# Substitutions in a minibinder against a DUF924 protein

The target is a bacterial DUF924 domain-containing protein, possibly one domain of a longer chain.

Target sequence: MTPSDIIDYWYSDRIKKTWFSSIPELDLEIKARYEKTWHLAKNDALDSWRESAEGCLALVIILDQFPLNMFRGDPRSFETESKAIEISKLAINKGFDKELTQEALPFLIMPLMHSENIQDQELSVRLFKQHNLADNLRFAEHHRDLIRKFGRFPHRNKTLGRESTEEEKQYLQSKNAFTG

Starting binder, 65 residues: MTLKEILEIAENLDNLEEVSKEELQAMIERLEAVLDGSEDSDLTPEEYEEVERKLQIVKMFYHGY

Modelled complex:
Amino acid sequence: MTPSDIIDYWYSDRIKKTWFSSIPELDLEIKARYEKTWHLAKNDALDSWRESAEGCLALVIILDQFPLNMFRGDPRSFETESKAIEISKLAINKGFDKELTQEALPFLIMPLMHSENIQDQELSVRLFKQHNLADNLRFAEHHRDLIRKFGRFPHRNKTLGRESTEEEKQYLQSKNAFTG
Amino acid sequence: MTLKEILEIAENLDNLEEVSKEELQAMIERLEAVLDGSEDSDLTPEEYEEVERKLQIVKMFYHGY
């Protein structure tokens, strides 16, 4: 298993068409192919991948994206988010964001946009703006505003077994809520 | 809702926030049908590129990315 194996899979024409979709057959496919690889990444067995832009991108996809397919509706969907955030920041500090294409770069930054930490949210907004990723920037600003308001993502409360506040309940019942 | 209306709604996240989850799902399905050729459309190459970009935006919004 190499970084290129992950990247070639994720950016293949077939898989690209499925990005940001809820497809049960894809969820099963990703779980069958990559659950062992996810365990390796989670347990720091793939640390050599941190040494390149391609390696960091592959790790972030494994740790931030694959759990959303493999563990849909389960708290494990978010279990490795903090490690994905760590690797995203590492890649930025090493300048690896400058080595990626406009198509690849959003997935490297996306763990920051998924963070419930306001400083990570502000970094996300700055990076999407700096790289002229206008559509992602709009999403990053929306995510940051939720963290500014609530300190967390209310749409995750049910999956994580967190009780919503009254303000969060009002948000979740509004037409303006993320549906996650 | 026409394809042009869908594209206009998808230009602004504030507009997407006003649309029901069921309607968002229908927008996704229609944009996908345009791109895979299941729906006849009279689009320029530039308009197809816009449909691709807007589909990604609506999907990310619908799924809470």

The target's site combines a loop carrying W19, F20, S21 and S22, helical residues including L68, H114, D135, R138, F139, H142 and H143, and a C-terminal stretch around F178. Every structure here, and every gain, loss or tie, is estimated by computation rather than measured.

Each variant alters the binder and is compared with the reference, the best design up to that point.

## M60→R/H63→F/G64→E

In the binder's third helix, M60 rests on target F20 and F139 and H63 grazes the F20 loop, while the following G64 barely reaches target H155 and F178. What does replacing all three do?

Prediction: Binding is about as likely as before, by the model, so the start remains the reference. R60 keeps the packing and hydrogen-bonds to target N136, and F63 and E64 lean on target F20. Binder Q56 and Y65 lose that ring, so gains and losses may cancel.

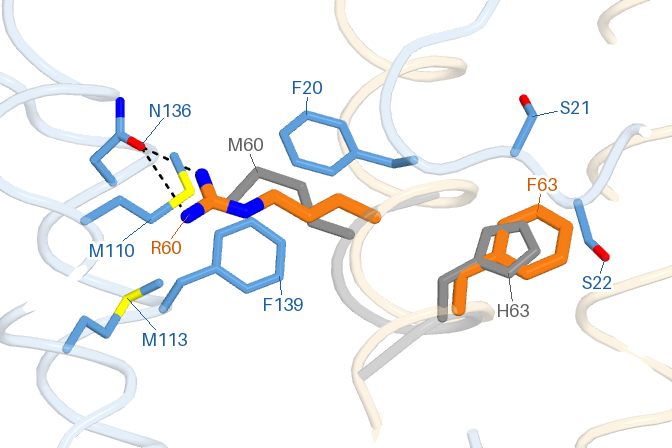
M60→R and H63→F near target F20, S21, N136 and F139, with old side chains gray, new ones orange and target residues blue. These views use one predicted model apiece and draw its polar contacts as dashes; the discussion ignores those that don't recur across predictions.

## K59→F/F61→Y/H63→Y

Binder K59 hydrogen-bonds to target S21 and the K17 backbone, F61 packs against target F139 and F178, and H63 makes only glancing contact. How does this aromatic trio fare?

Prediction: The variant is less likely to bind, and the model cannot place it reliably. Phenylalanine cannot make lysine's hydrogen bonds, which may contribute.

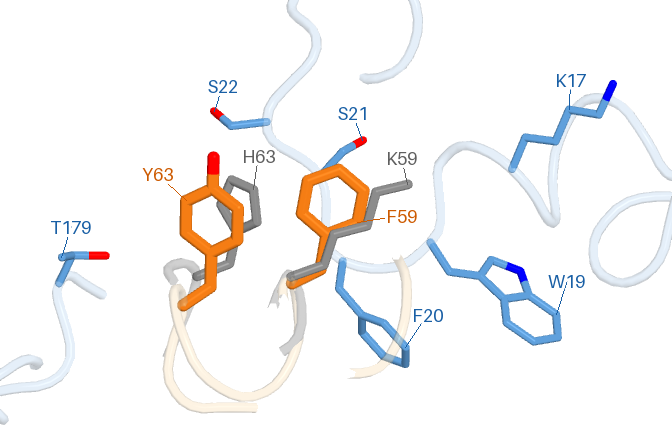
K59→F and H63→Y beside target K17, F20, S21 and S22.

## R53→K

Binder R53, in the third helix, has no consistent partner on the target. Does lysine make a difference?

Prediction: The model finds the chance of binding essentially unchanged, though the variant's placement is uncertain. Keeping the positive charge may explain the tie. R53 stays.

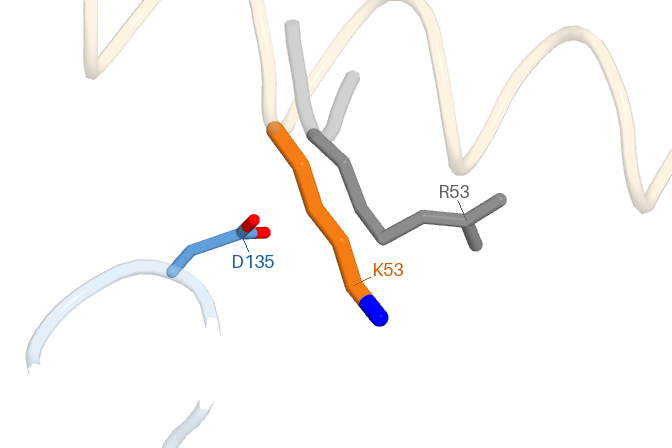
R53→K near target D135.

## I57→A/M60→F

Binder I57 lies against target D135 and F139, and M60 against target F20 and F139. What if one shrinks and the other becomes a ring?

Prediction: Binding becomes less likely, with no dependable modelled complex. Alanine may leave a gap over target F139, or the rigid ring may fit poorly.

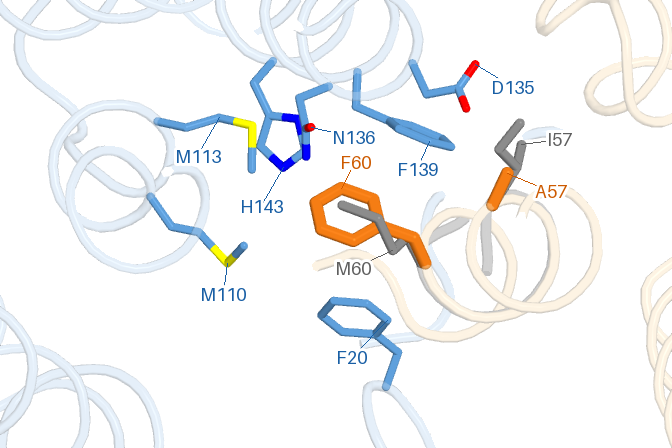
I57→A and M60→F among target F20, D135 and F139.

## L13→Q/E17→D/G64→A

In the binder's first loop, L13 touches target R138 and F139, and E17 hydrogen-bonds to target H142. G64 makes little contact. What follows from substituting them together?

Prediction: By the model, this binder is less likely to bind, and its position is unresolved. Polar glutamine may cover the target's ring poorly, or aspartate may fall short of the histidine.

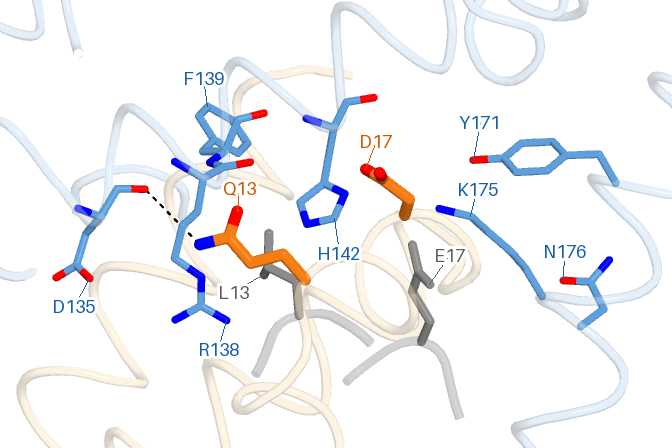
L13→Q and E17→D facing target R138, F139 and H142.

## K21→L/I57→D/Y65→V

Binder K21, in the second helix, touches target T179, and I57 meets target D135 and F139. The terminal Y65 packs against target F20, L68, M110 and H114 and hydrogen-bonds to target Q65. How does the combination compare?

Prediction: It is less likely to bind, and no convincing arrangement emerges. An aspartate beside target D135 could be repelled, but no single substitution can be blamed.

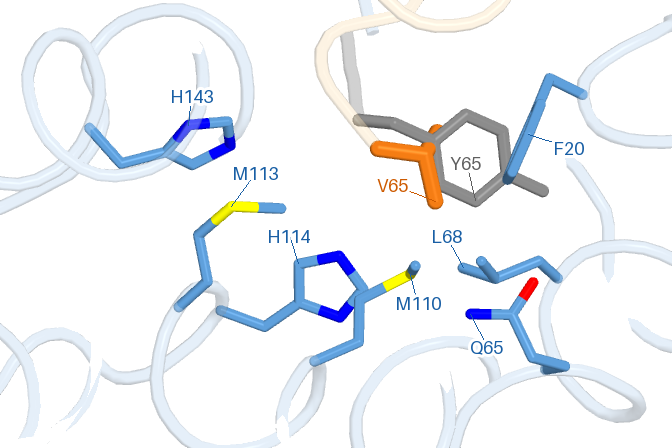
Y65→V amid target F20, Q65, L68, M110 and H114.

## K21→N/G64→R

Binder K21 leans on target T179, while G64 skims target H155 and F178. What happens with asparagine and arginine?

Prediction: The modelled likelihood of binding falls. Without a trustworthy pose, contacts cannot explain why.

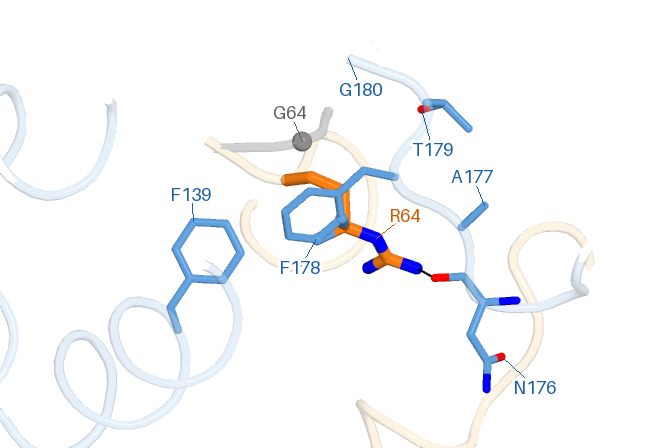
G64→R near target F139, F178 and T179.

## Q56→R/H63→N

Binder Q56 packs against target F20, and H63 only brushes the same loop. What does this pair of substitutions bring?

Prediction: The variant is far more likely to bind, by the model, and becomes the reference. R56 lies on target W19, despite the nearby positive K16, and N63 hydrogen-bonds to the target's F20 backbone. Binder R53 gains a salt bridge to target D135, while Y65 loses target Q65, M110 and H114. A better grip on the loop plausibly helps, though the credit cannot be divided.

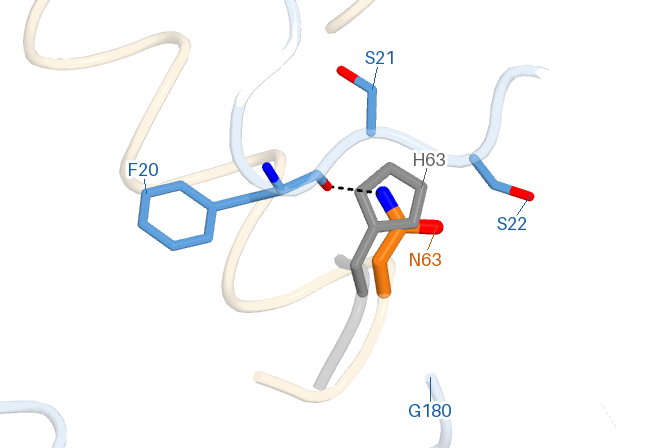
H63→N beside target F20, S21 and S22.

## Y65→G

Binder Y65 now packs against target F20 and L68, its backbone bonded to target H143. What if the side chain goes?

Prediction: The model makes binding less likely. G65 bonds through its backbone to target H114, but the packing disappears, and binder F61 loses target F178. This position probably needs some nonpolar bulk.

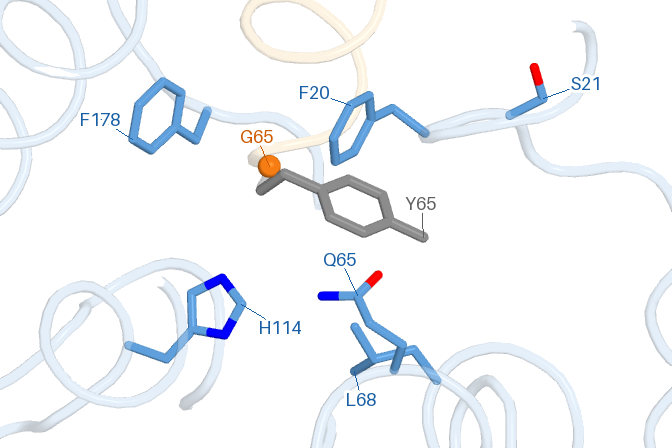
Y65→G near target F20, L68 and H114.

## G64→M

Binder G64 scarcely touches target H155 and F178. What does methionine do here?

Prediction: This variant is far less likely to bind in the model, even though M64 packs against target H155. The contacts do not explain the drop; glycine may permit a backbone shape or close approach that methionine hinders.

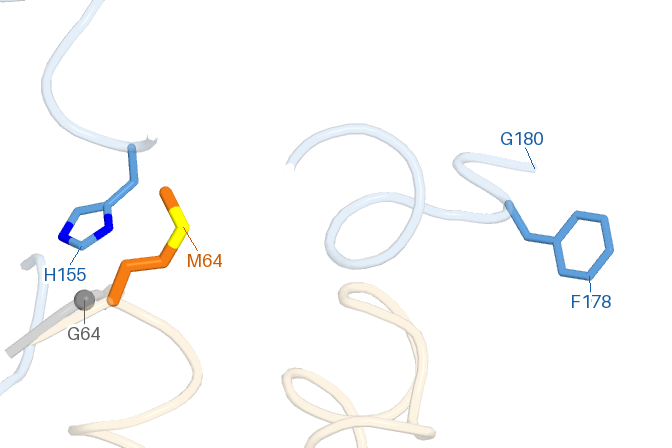
G64→M beside target H155 and F178.

## R56→I/M60→R

Binder R56 sits on target W19 near K16, and M60 on target F20 and F139. How do isoleucine and arginine compare?

Prediction: Together they leave the binder less likely to bind, by the model. I56 touches target F20 instead of W19, and R60 adds a hydrogen bond to target N136. Binder K59 loses target F20 and the K17 backbone, suggesting a looser hold on the loop.

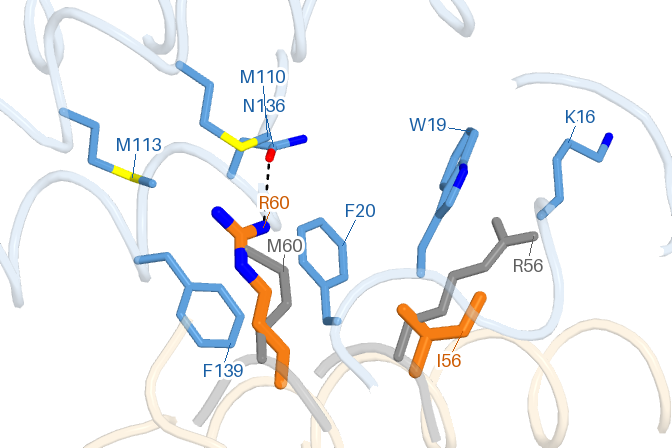
R56→I and M60→R among target K16, W19, F20, N136 and F139.

## M60→Q

Binder M60 spans target F20 and F139. What about a polar side chain of similar length?

Prediction: Binding is more likely, by the model, and this is the new reference. Q60 touches the same rings. Binder R56 gains target F20 and a hydrogen bond to the K16 backbone, shedding the like-charge encounter, and binder K21 hydrogen-bonds to target T179. The benefit may come from how the neighbours settle.

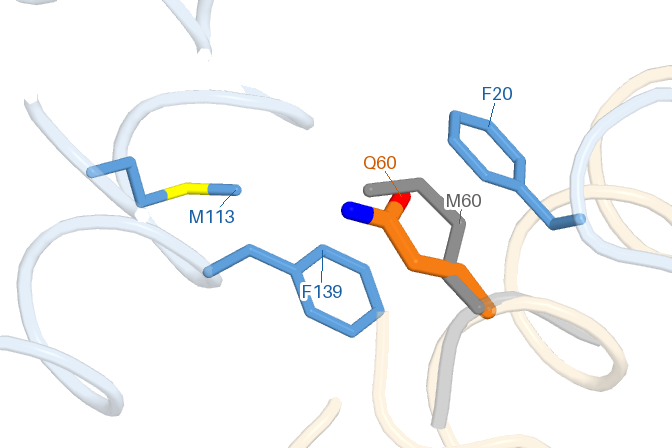
Target F20, M113 and F139 around M60→Q.

## L13→S/G64→H/Y65→W

Binder L13 covers target R138, F139 and H142, and G64 grazes the target's tail. Y65 packs against target F20 and L68, with hydrogen bonds that include target R72 and the S21 backbone. What comes of a smaller loop residue and a larger terminus?

Prediction: The computed chance of binding drops sharply, and no reliable pose remains. Losing glycine is a suspect, given G64→M, but serine may also sacrifice packing and tryptophan may crowd the site.

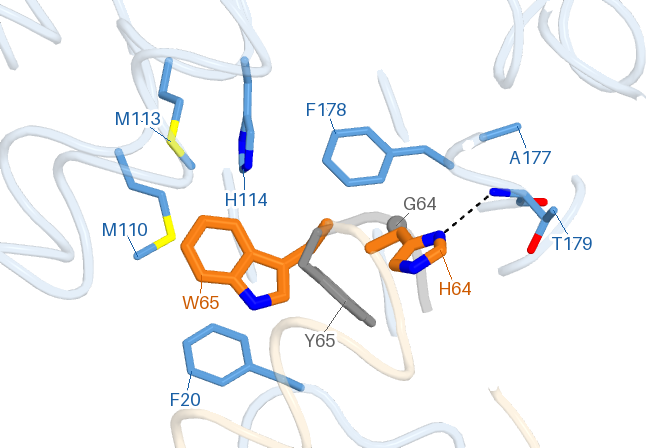
G64→H and Y65→W near target F20, H114 and F178.

## E18→K/K59→R/Y65→V

Binder E18, in the first loop, barely meets target K175 and N176. K59 holds target F20, S21 and the K17 backbone, and Y65 lies on target F20 and L68. How does this set fare?

Prediction: The model judges it more likely to bind, making it the reference. K18 stays peripheral, and R59 keeps the backbone bond while packing against target F20 and S21. V65 retains the packing and its backbone bonds to target H114 and H143. Binder N63 gains a hydrogen bond to target S22, and G64 one to target H155. Valine apparently suffices here, so the earlier loss with it may reflect its companion substitutions.

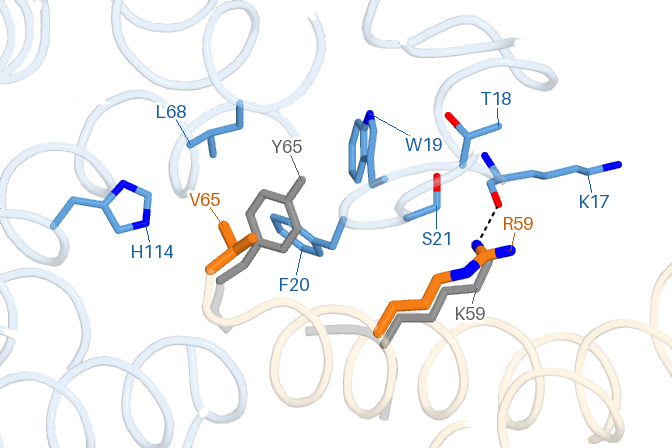
K59→R and Y65→V against target K17, F20, S21, L68 and H114.

## K21→R

Binder K21 touches and hydrogen-bonds to target T179. Does arginine change anything?

Prediction: The variant is about as likely to bind, by the model, and K21 stays. R21 bonds to the target's T179 backbone while binder G64 loses its bond there, possibly an even trade.

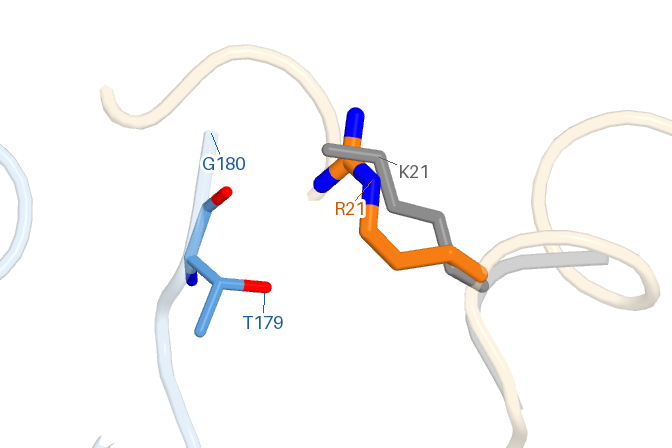
K21→R beside target T179 and G180.

## L13→P/K18→G

Binder L13 packs against target R138, F139 and H142, while K18 hardly reaches target N176. What do proline and glycine do in this loop?

Prediction: The modelled odds of binding rise, and both are kept. P13 preserves the packing and G18 remains marginal. Binder N12 now packs against target R138 and E11 forms a salt bridge with it, although E11 nears the negative target D135 and binder F61 loses target F178. The pair may reshape the loop favorably.

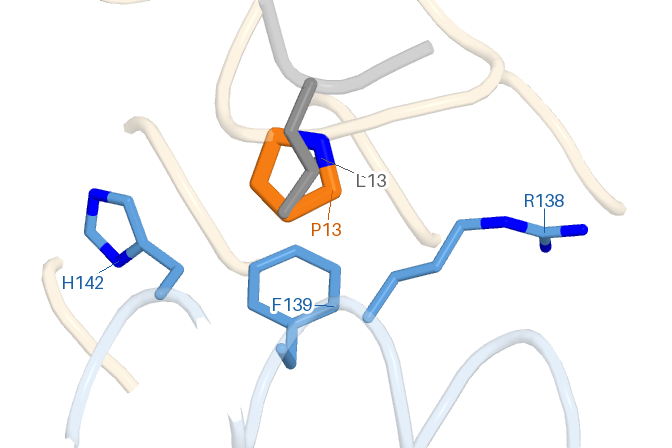
L13→P against target R138, F139 and H142.

## The resulting design

The best design carries L13→P/E18→G/Q56→R/K59→R/M60→Q/H63→N/Y65→V. By the model, it is far more likely to bind than the start, with a confidently predicted interface.

Final sequence: MTLKEILEIAENPDNLEGVSKEELQAMIERLEAVLDGSEDSDLTPEEYEEVERKLRIVRQFYNGV

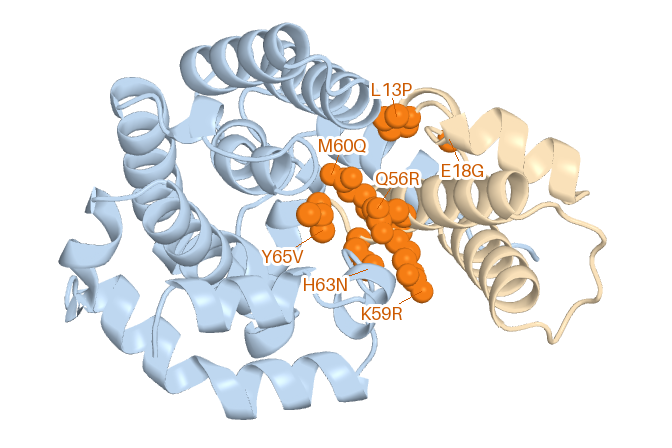
The final complex, with the target pale blue, the binder pale orange and side chains that differ from the start as orange spheres.

## What does this target want from a binder?

The predictions favor a third helix that covers target F20 and F139 and hydrogen-bonds to the target's backbone around the F20 loop. Arginines at binder positions 56 and 59 and asparagine at 63 supply those bonds. Binder Q60 touches both rings, while nonpolar I57 and F61 cover target F139.

At the binder's terminus, they favor glycine at 64 and a nonpolar side chain at 65 against target F20 and L68, where valine is enough. On the other flank, binder P13 packs against target R138, F139 and H142, binder E17 bonds to target H142 and Y171, and binder E11 and R53 pair with target R138 and D135, respectively.

The clearest things to avoid are methionine at binder position 64 and removing the side chain at 65. Shrinking or charging binder I57, or putting a ring at 59 or 60, also looks unfavorable, though only in combinations. An added contact alone does not ensure better predicted binding.